Interviewer: What is the target?

Designer: A bacterial protein with a cis-CaaD-like tautomerase domain.

Interviewer: Here is the target sequence: MPLWKVYHPTNAFSAEDKQELAEKITNAYAGIPIPKFYAVVIFEELVKGNCFVGGVRNDKFIRFRVDHIARTLPGPILREWWMRTLEEVIAPFIKERGFDWEISIDETPCDLWTLQGEIPPPFESMAEKRWVEENKASPYTYQEKLPAGHFLLTPGVTG

And the starting binder, a 63-residue minibinder: HNSGMTSKERREKLYFKLMRRAILLHELADLLKESGDDSPAAKKEMRDIFEKIERIERQLKKL

In silico complex, binder last:
């Protein structure tokens, strides 16, 4: 679900910084929840002189490029709140260290996404709840695409 | 009462609740469109989620 690419200059982050930031990014999604392994954080190191902002070399610039696969935040209230939430998560590593930075999120379709060869289950489905608990992808049945107690799973209930 | 939970924590819980309902509504709408299911039960589930979203949005405005 979230893929984070963190473009940064050489020596911007120690190994400990990367571990801590990756954990804080992952924990930012805990209130949804999603399986933790859905959160992928990749650090892309740039040699000095390879980043330009406004046509000017900037070796103190951090660029966060985020893909939210299959989970769309509808409307400006959730979008604004989420961006401010993520700003709080990254601030100790960016703003408080005197870097310039930019973060953006692209939202991508759910039907062009696999994990460990599996199509990820629908949000809040029985299969997704199992993936959250197990923190891994595993095969699931068609019926497991529904939430527990869904009317399609209960004989004789028509609505 | 604010038993062990700050105003910020209460807003955060409401926003996550709103996020969950909004994601569910979006995915359910896609599923129903793909299957062609327009039964009364499917319509009721969509309406119930939408009404929860509206209620949460009103609660956030009051905070």
């Amino acid at each position: 679900m979230p893929l984070w690419k963190v473009y940064h200059p050489t020596n911007a982050f120690s190994a400990e910084d990367k571990q801590e930031l990756a954990e804080k990014i992952t924990n930012a999604y805990a209130g949804i929840p999603i399986p933790k392994f859905y959160a992928v954080v990749i650090f892309e190191e740039l040699v000095k002189g390879n980043c330009f902002v406004g046509g000017v070399r900037n070796d103190k610039f951090i660029r966060f490029r985020v893909d939210h696969i299959a989970r769309t935040l509808p409307g400006p209230i959730l979008r604004e709140w989420w961006m401010r939430t993520l700003e709080e998560v990254i601030a100790p590593f960016i703003k408080e260290r005197g870097f310039d930075w930019e973060i953006s999120i692209d939202e991508t379709p759910c039907d062009l996404w696999t994990l460990q060869g599996e199509i990820p289950p629908p949000f809040e489905s029985m299969a997704e709840k199992r993936w959250v608990e197990e923190n891994k992808a595993s095969p699931y049945t068609y019926q497991e695409k529904l939430p527990a107690g869904h009317f399609l799973l209960t004989p004789g209930v028509t609505g | 009462h604010n038993s062990g939970m700050t105003s910020k924590e209460r807003r955060e819980k409401l926003y996550f609740k709103l996020m969950r309902r909004a994601i569910l509504l979006h995915e359910l709408a896609d599923l129903l469109k793909e299957s062609g299911d327009d039964s009364p039960a499917a319509k009721k589930e969509m309406r119930d989620i939408f009404e929860k979203i509206e209620r949460i949005e009103r609660q956030l405005k009051k905070l």

Where does it sit?

Designer: Mainly its first helix lies against a hydrophobic patch formed by the target's I32, L73, L78, W81, W82 and F123, bordered by the charged R71, E88 and E124. All structures and binding effects here come from computation, not measurement.

Interviewer: What do the substitutions A22K and A41E do to the strength of the complex?

Designer: They greatly weaken it, by prediction. The binder's A22 rests against the target's P74, while A41 has no steady partner. The mutant has no reliable pose, so crowding by the long lysine is only a guess.

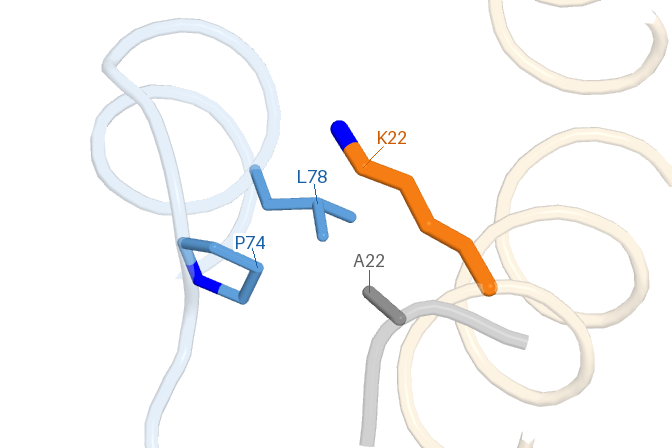
A22K near the target's P74 and L78, overlaid on the earlier pose, with the old side chain gray, the new one orange and target residues blue. Only one of the repeated predictions is pictured each time, with dashes for its possible hydrogen bonds; only those that persist from model to model count as bonds in the text.

Interviewer: Is the binder worse after K8R and M19E than the parent sequence, our best so far?

Designer: Yes, it is predicted to bind far worse. K8 pairs with the target's E88, and M19 nestles among its I32, L73, W81 and W82. No dependable pose emerges, but arginine keeps the positive charge, so I suspect the cost of burying glutamate.

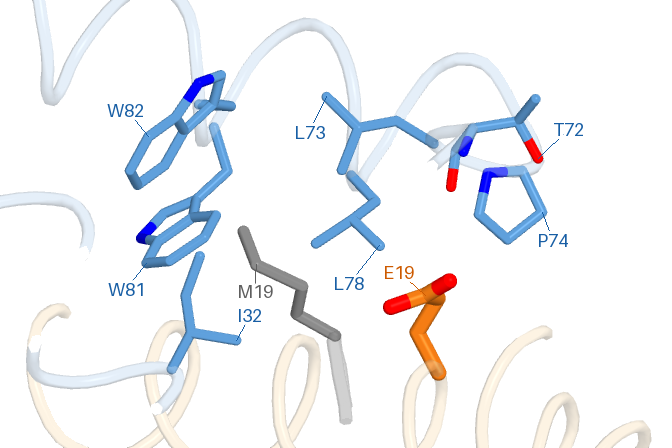
M19E among the target's I32, L73, W81 and W82.

Interviewer: What happens to binding if we go with F16S and E45Q?

Designer: Predicted binding gets much weaker. F16 covers the target's G31, I32, W81 and W82, and E45 hydrogen-bonds to its H150. The mutant's placement is uncertain, though serine probably leaves that hydrophobic space unfilled.

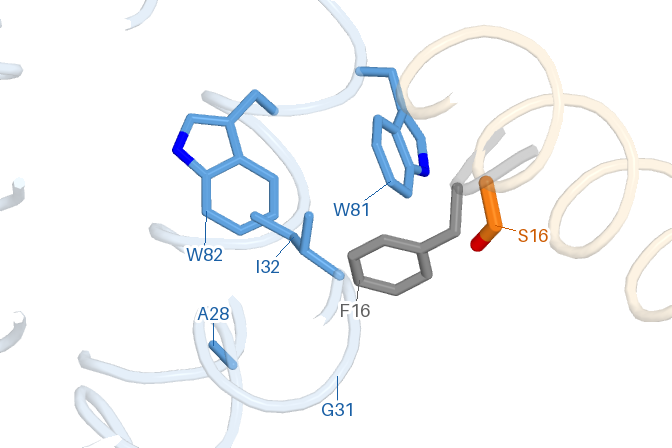
F16S near the target's G31, I32, W81 and W82.

Interviewer: Do I23F and L24K reduce binding to the target?

Designer: No, they increase it in the prediction. I23 packs only against the target's F123, whereas F23 also reaches I32, R71, T72 and L73. Position 24 just grazes the target either way, so the larger ring is the likelier cause. This mutant becomes the parent sequence.

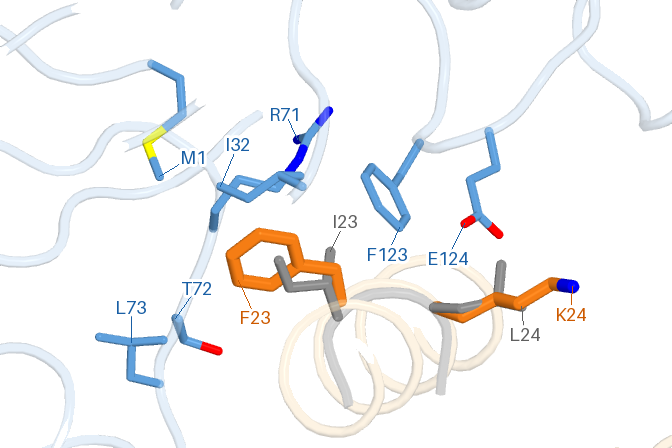
I23F and L24K near the target's I32, R71, L73, F123 and E124.

Interviewer: What do Y15V, F16M and E57F do to the complex?

Designer: They are predicted to weaken it greatly. V15 trades the target's I77 for W82, and M16 loses I32 and W81. F57, on the second helix, adds the target's L78, but the binder's M19 comes off W81. Removing two neighboring rings may loosen the central packing.

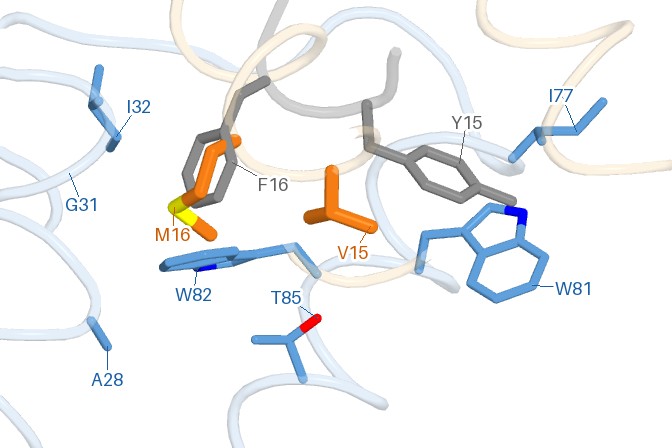
F16M and Y15V near the target's G31, I32, W81 and W82.

Interviewer: Is the binder worse after E12P, F23E and L31V?

Designer: Yes, far worse by prediction, with no trustworthy pose. E12 and L31 only brush the target, but F23 is well enclosed. Glutamate puts a charge in that pocket, and proline may disrupt the helix; either could be responsible.

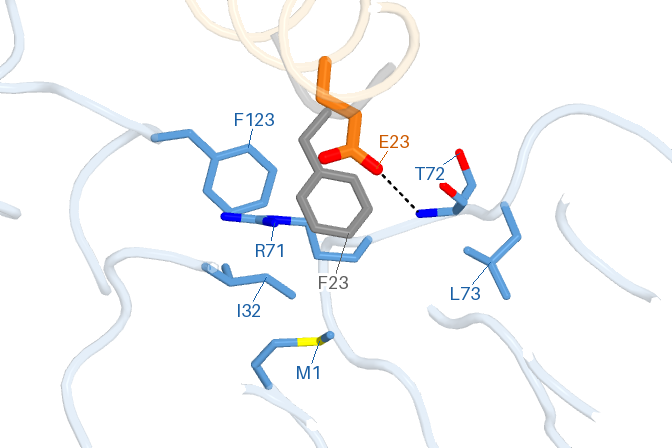
F23E near the target's I32, R71, L73 and F123.

Interviewer: What happens if we go with F16Y, L18F and F23D?

Designer: Expected binding drops sharply. Y16 keeps its packing and adds a hydrogen bond to the backbone of the target's A28, while F18 reaches I77 as well as L78. D23 forms a salt bridge with the target's R71 but gives up I32, T72 and L73. That lost packing plausibly outweighs the gains.

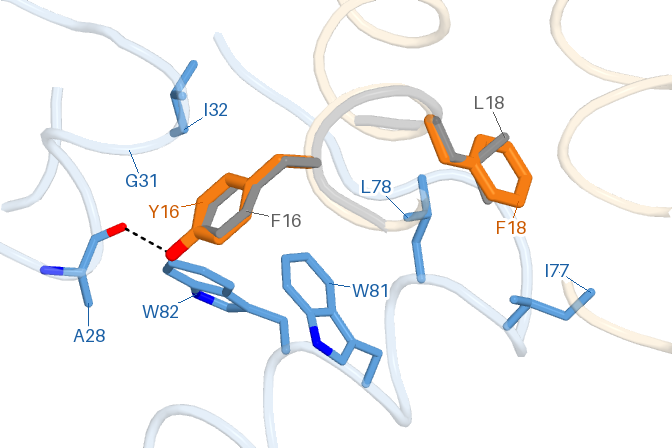
F16Y and L18F near the target's A28, I77, L78 and W81.

Interviewer: Do Y15W and H26A reduce binding?

Designer: No, predicted binding holds. W15 adds the target's L78 to I77 and W81, while A26 still touches its T72 but loses histidine's hydrogen bond. The effects may cancel or both be small. The parent sequence stays.

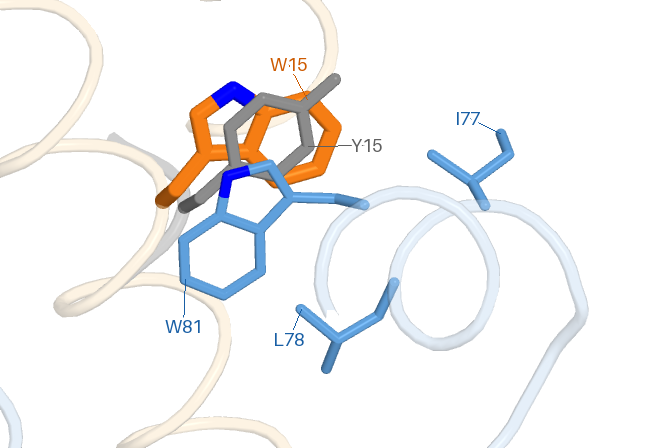
Y15W beside the target's I77, L78 and W81.

Interviewer: What do F16W, H26S and E57I do to the strength of the complex?

Designer: They weaken it in the model. W16 meets the same target residues as F16, S26 keeps the hydrogen bond to the target's T72, and I57 draws back from its I77. So little changes that the contacts don't explain the drop.

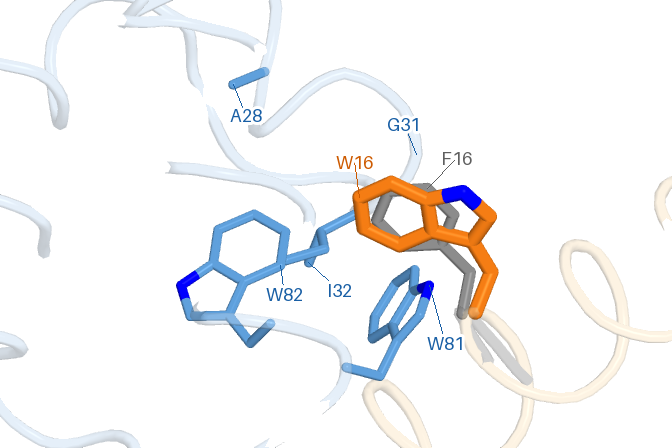
F16W near the target's G31, I32, W81 and W82.

Interviewer: Is the binder worse than the parent sequence after E12P, M19L and F23H?

Designer: Yes, it is expected to bind far worse, and its pose is unresolved. M19 and F23 both press on the target's I32 and L73. Branched leucine and the more polar histidine may fit poorly there, but the proline again clouds the cause.

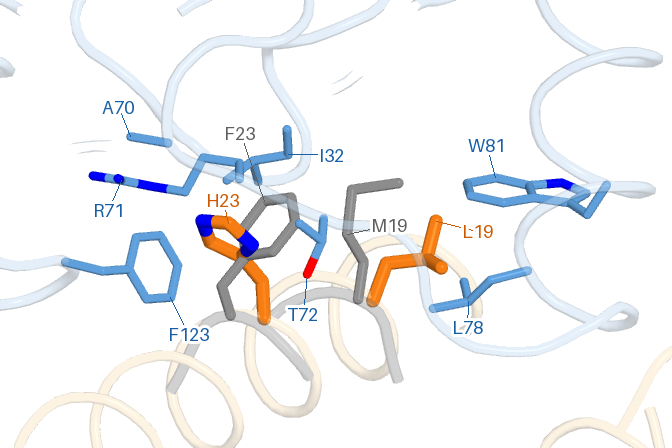
F23H and M19L near the target's I32, W81 and F123, overlaid on the earlier pose.

Interviewer: What happens to binding with F23T and E57D?

Designer: It gets much weaker, by prediction, leaving no convincing pose. E57 leans only on the target's I77, so I suspect threonine, which is too small to span I32, L73 and F123 as the ring does.

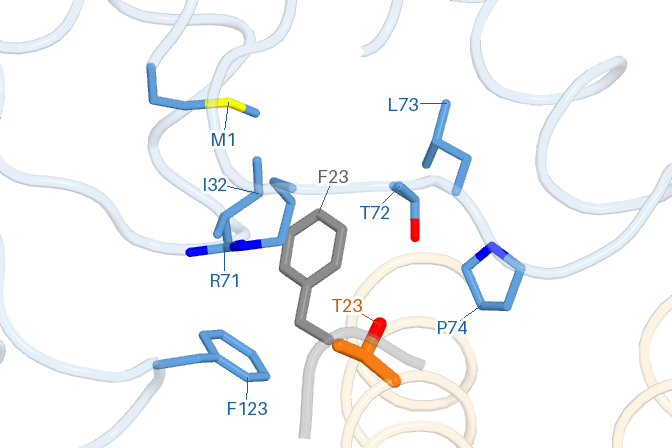
F23T near the target's I32, R71, L73 and F123.

Interviewer: Do M19I and E27V reduce binding?

Designer: Yes, they reduce predicted binding. I19 keeps the target's I32, L73 and L78 but loses W81 and W82, while V27 keeps P122 and F123. Methionine's long, flexible chain seems better able to reach the tryptophans.

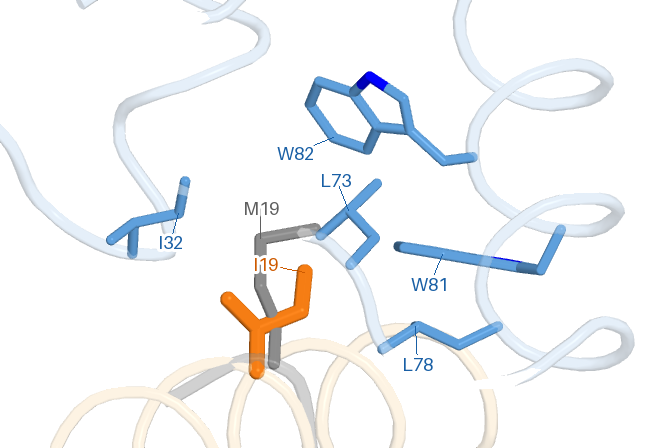
M19I among the target's I32, L73, L78, W81 and W82.

Interviewer: What do F16I and H26T do to the complex?

Designer: They weaken it, as computed. I16 retains only the target's W81, losing G31, I32 and W82, and T26 no longer hydrogen-bonds to its T72. Since an earlier mutant tolerates losing that bond, the missing ring looks more important.

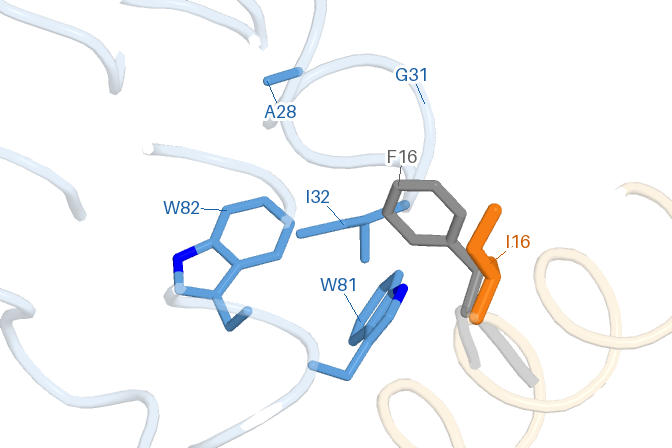
F16I near the target's G31, I32, W81 and W82.

Interviewer: Is the binder worse after Y15L and E27D?

Designer: No, it is predicted to bind better. L15 keeps the target's W81 and swaps I77 for L78. E27 merely rests on the target's P122 and F123, whereas D27 forms a salt bridge with R71 and a hydrogen bond to the F123 backbone. E27 has both in the starting design, so the shorter acid may fit better beside the binder's F23, though leucine could also contribute. This is the new parent sequence.

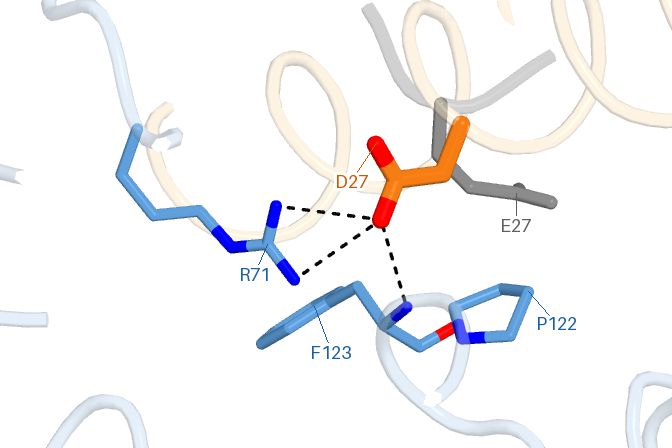
E27D beside the target's R71, P122 and F123.

Interviewer: What happens if we go with E12D, F16Y and A42G?

Designer: Predicted binding improves. D12 hydrogen-bonds to the target's W81, which E12 only skims. Y16 keeps the ring's packing and again bonds to the target's A28 backbone, this time with the binder's F23 intact. G42 comes just within reach of the target's F151, and the binder's D37 now rests on it. The credit can't be divided, but all three substitutions carry forward.

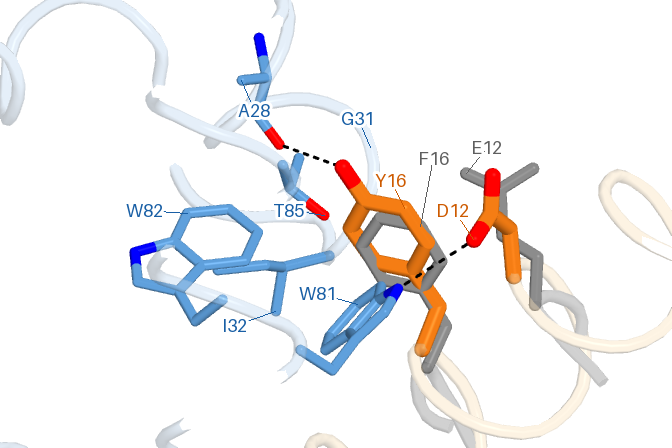
F16Y and E12D near the target's A28, I32, W81 and W82.

Interviewer: Do A22K and A41E reduce binding in this parent sequence?

Designer: Yes, the predicted reduction is large. K22 stays on the target's P74 and hydrogen-bonds to its backbone, but E41 loses the contact A41 now has with F151. The binder's L18, R21 and D37 also lose their target partners L78, E124 and F151, suggesting that the bulkier side chains shift the binder.

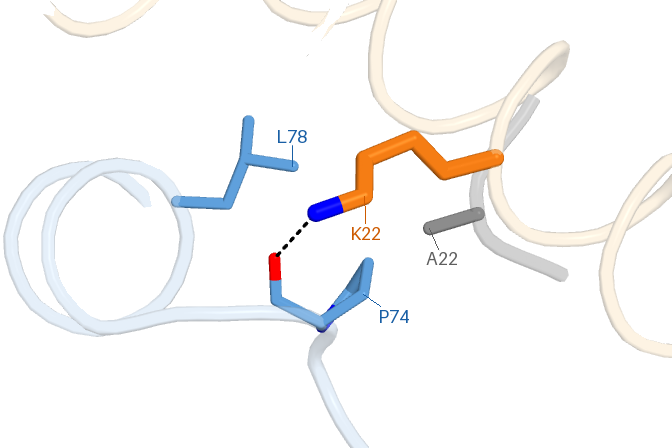
A22K beside the target's P74 and L78.

Interviewer: Which design is best overall?

Designer: The one carrying E12D, Y15L, F16Y, I23F, L24K, E27D and A42G. It is predicted to bind far better than the start, with a confidently modelled interface.

Its sequence is: HNSGMTSKERRDKLLYKLMRRAFKLHDLADLLKESGDDSPAGKKEMRDIFEKIERIERQLKKL

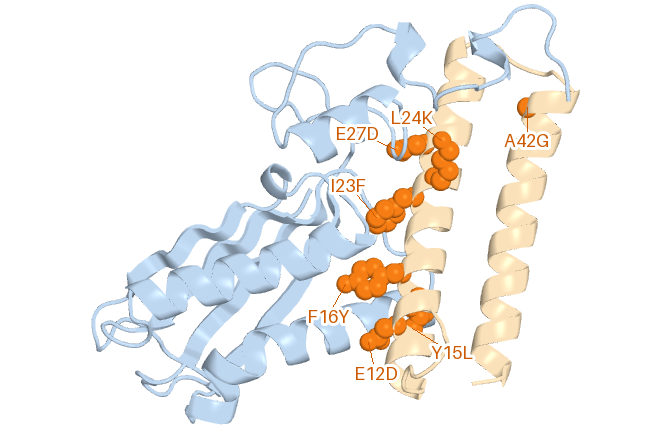
The final complex, with the target pale blue, the binder pale orange and side chains that differ from the start as orange spheres.

Interviewer: So what does this target want from a binder?

Designer: The predictions favor a hydrophobic core on the first helix: tyrosine or phenylalanine at 16 against the target's I32, W81 and W82, methionine at 19 reaching those tryptophans, and phenylalanine at 23 between I32, L73 and F123. Position 15 is more accommodating, with leucine in the best design.

Around that core, they favor aspartates at 12 and 27 for the target's W81 and R71. The binder's K8, R21 and E34 complement the target's E88, E124 and K145.

They disfavor small or charged residues in the core, proline at 12, and lysine at 22 together with glutamate at 41, where alanines fit. Every mutant combines substitutions, so these individual preferences remain inferences.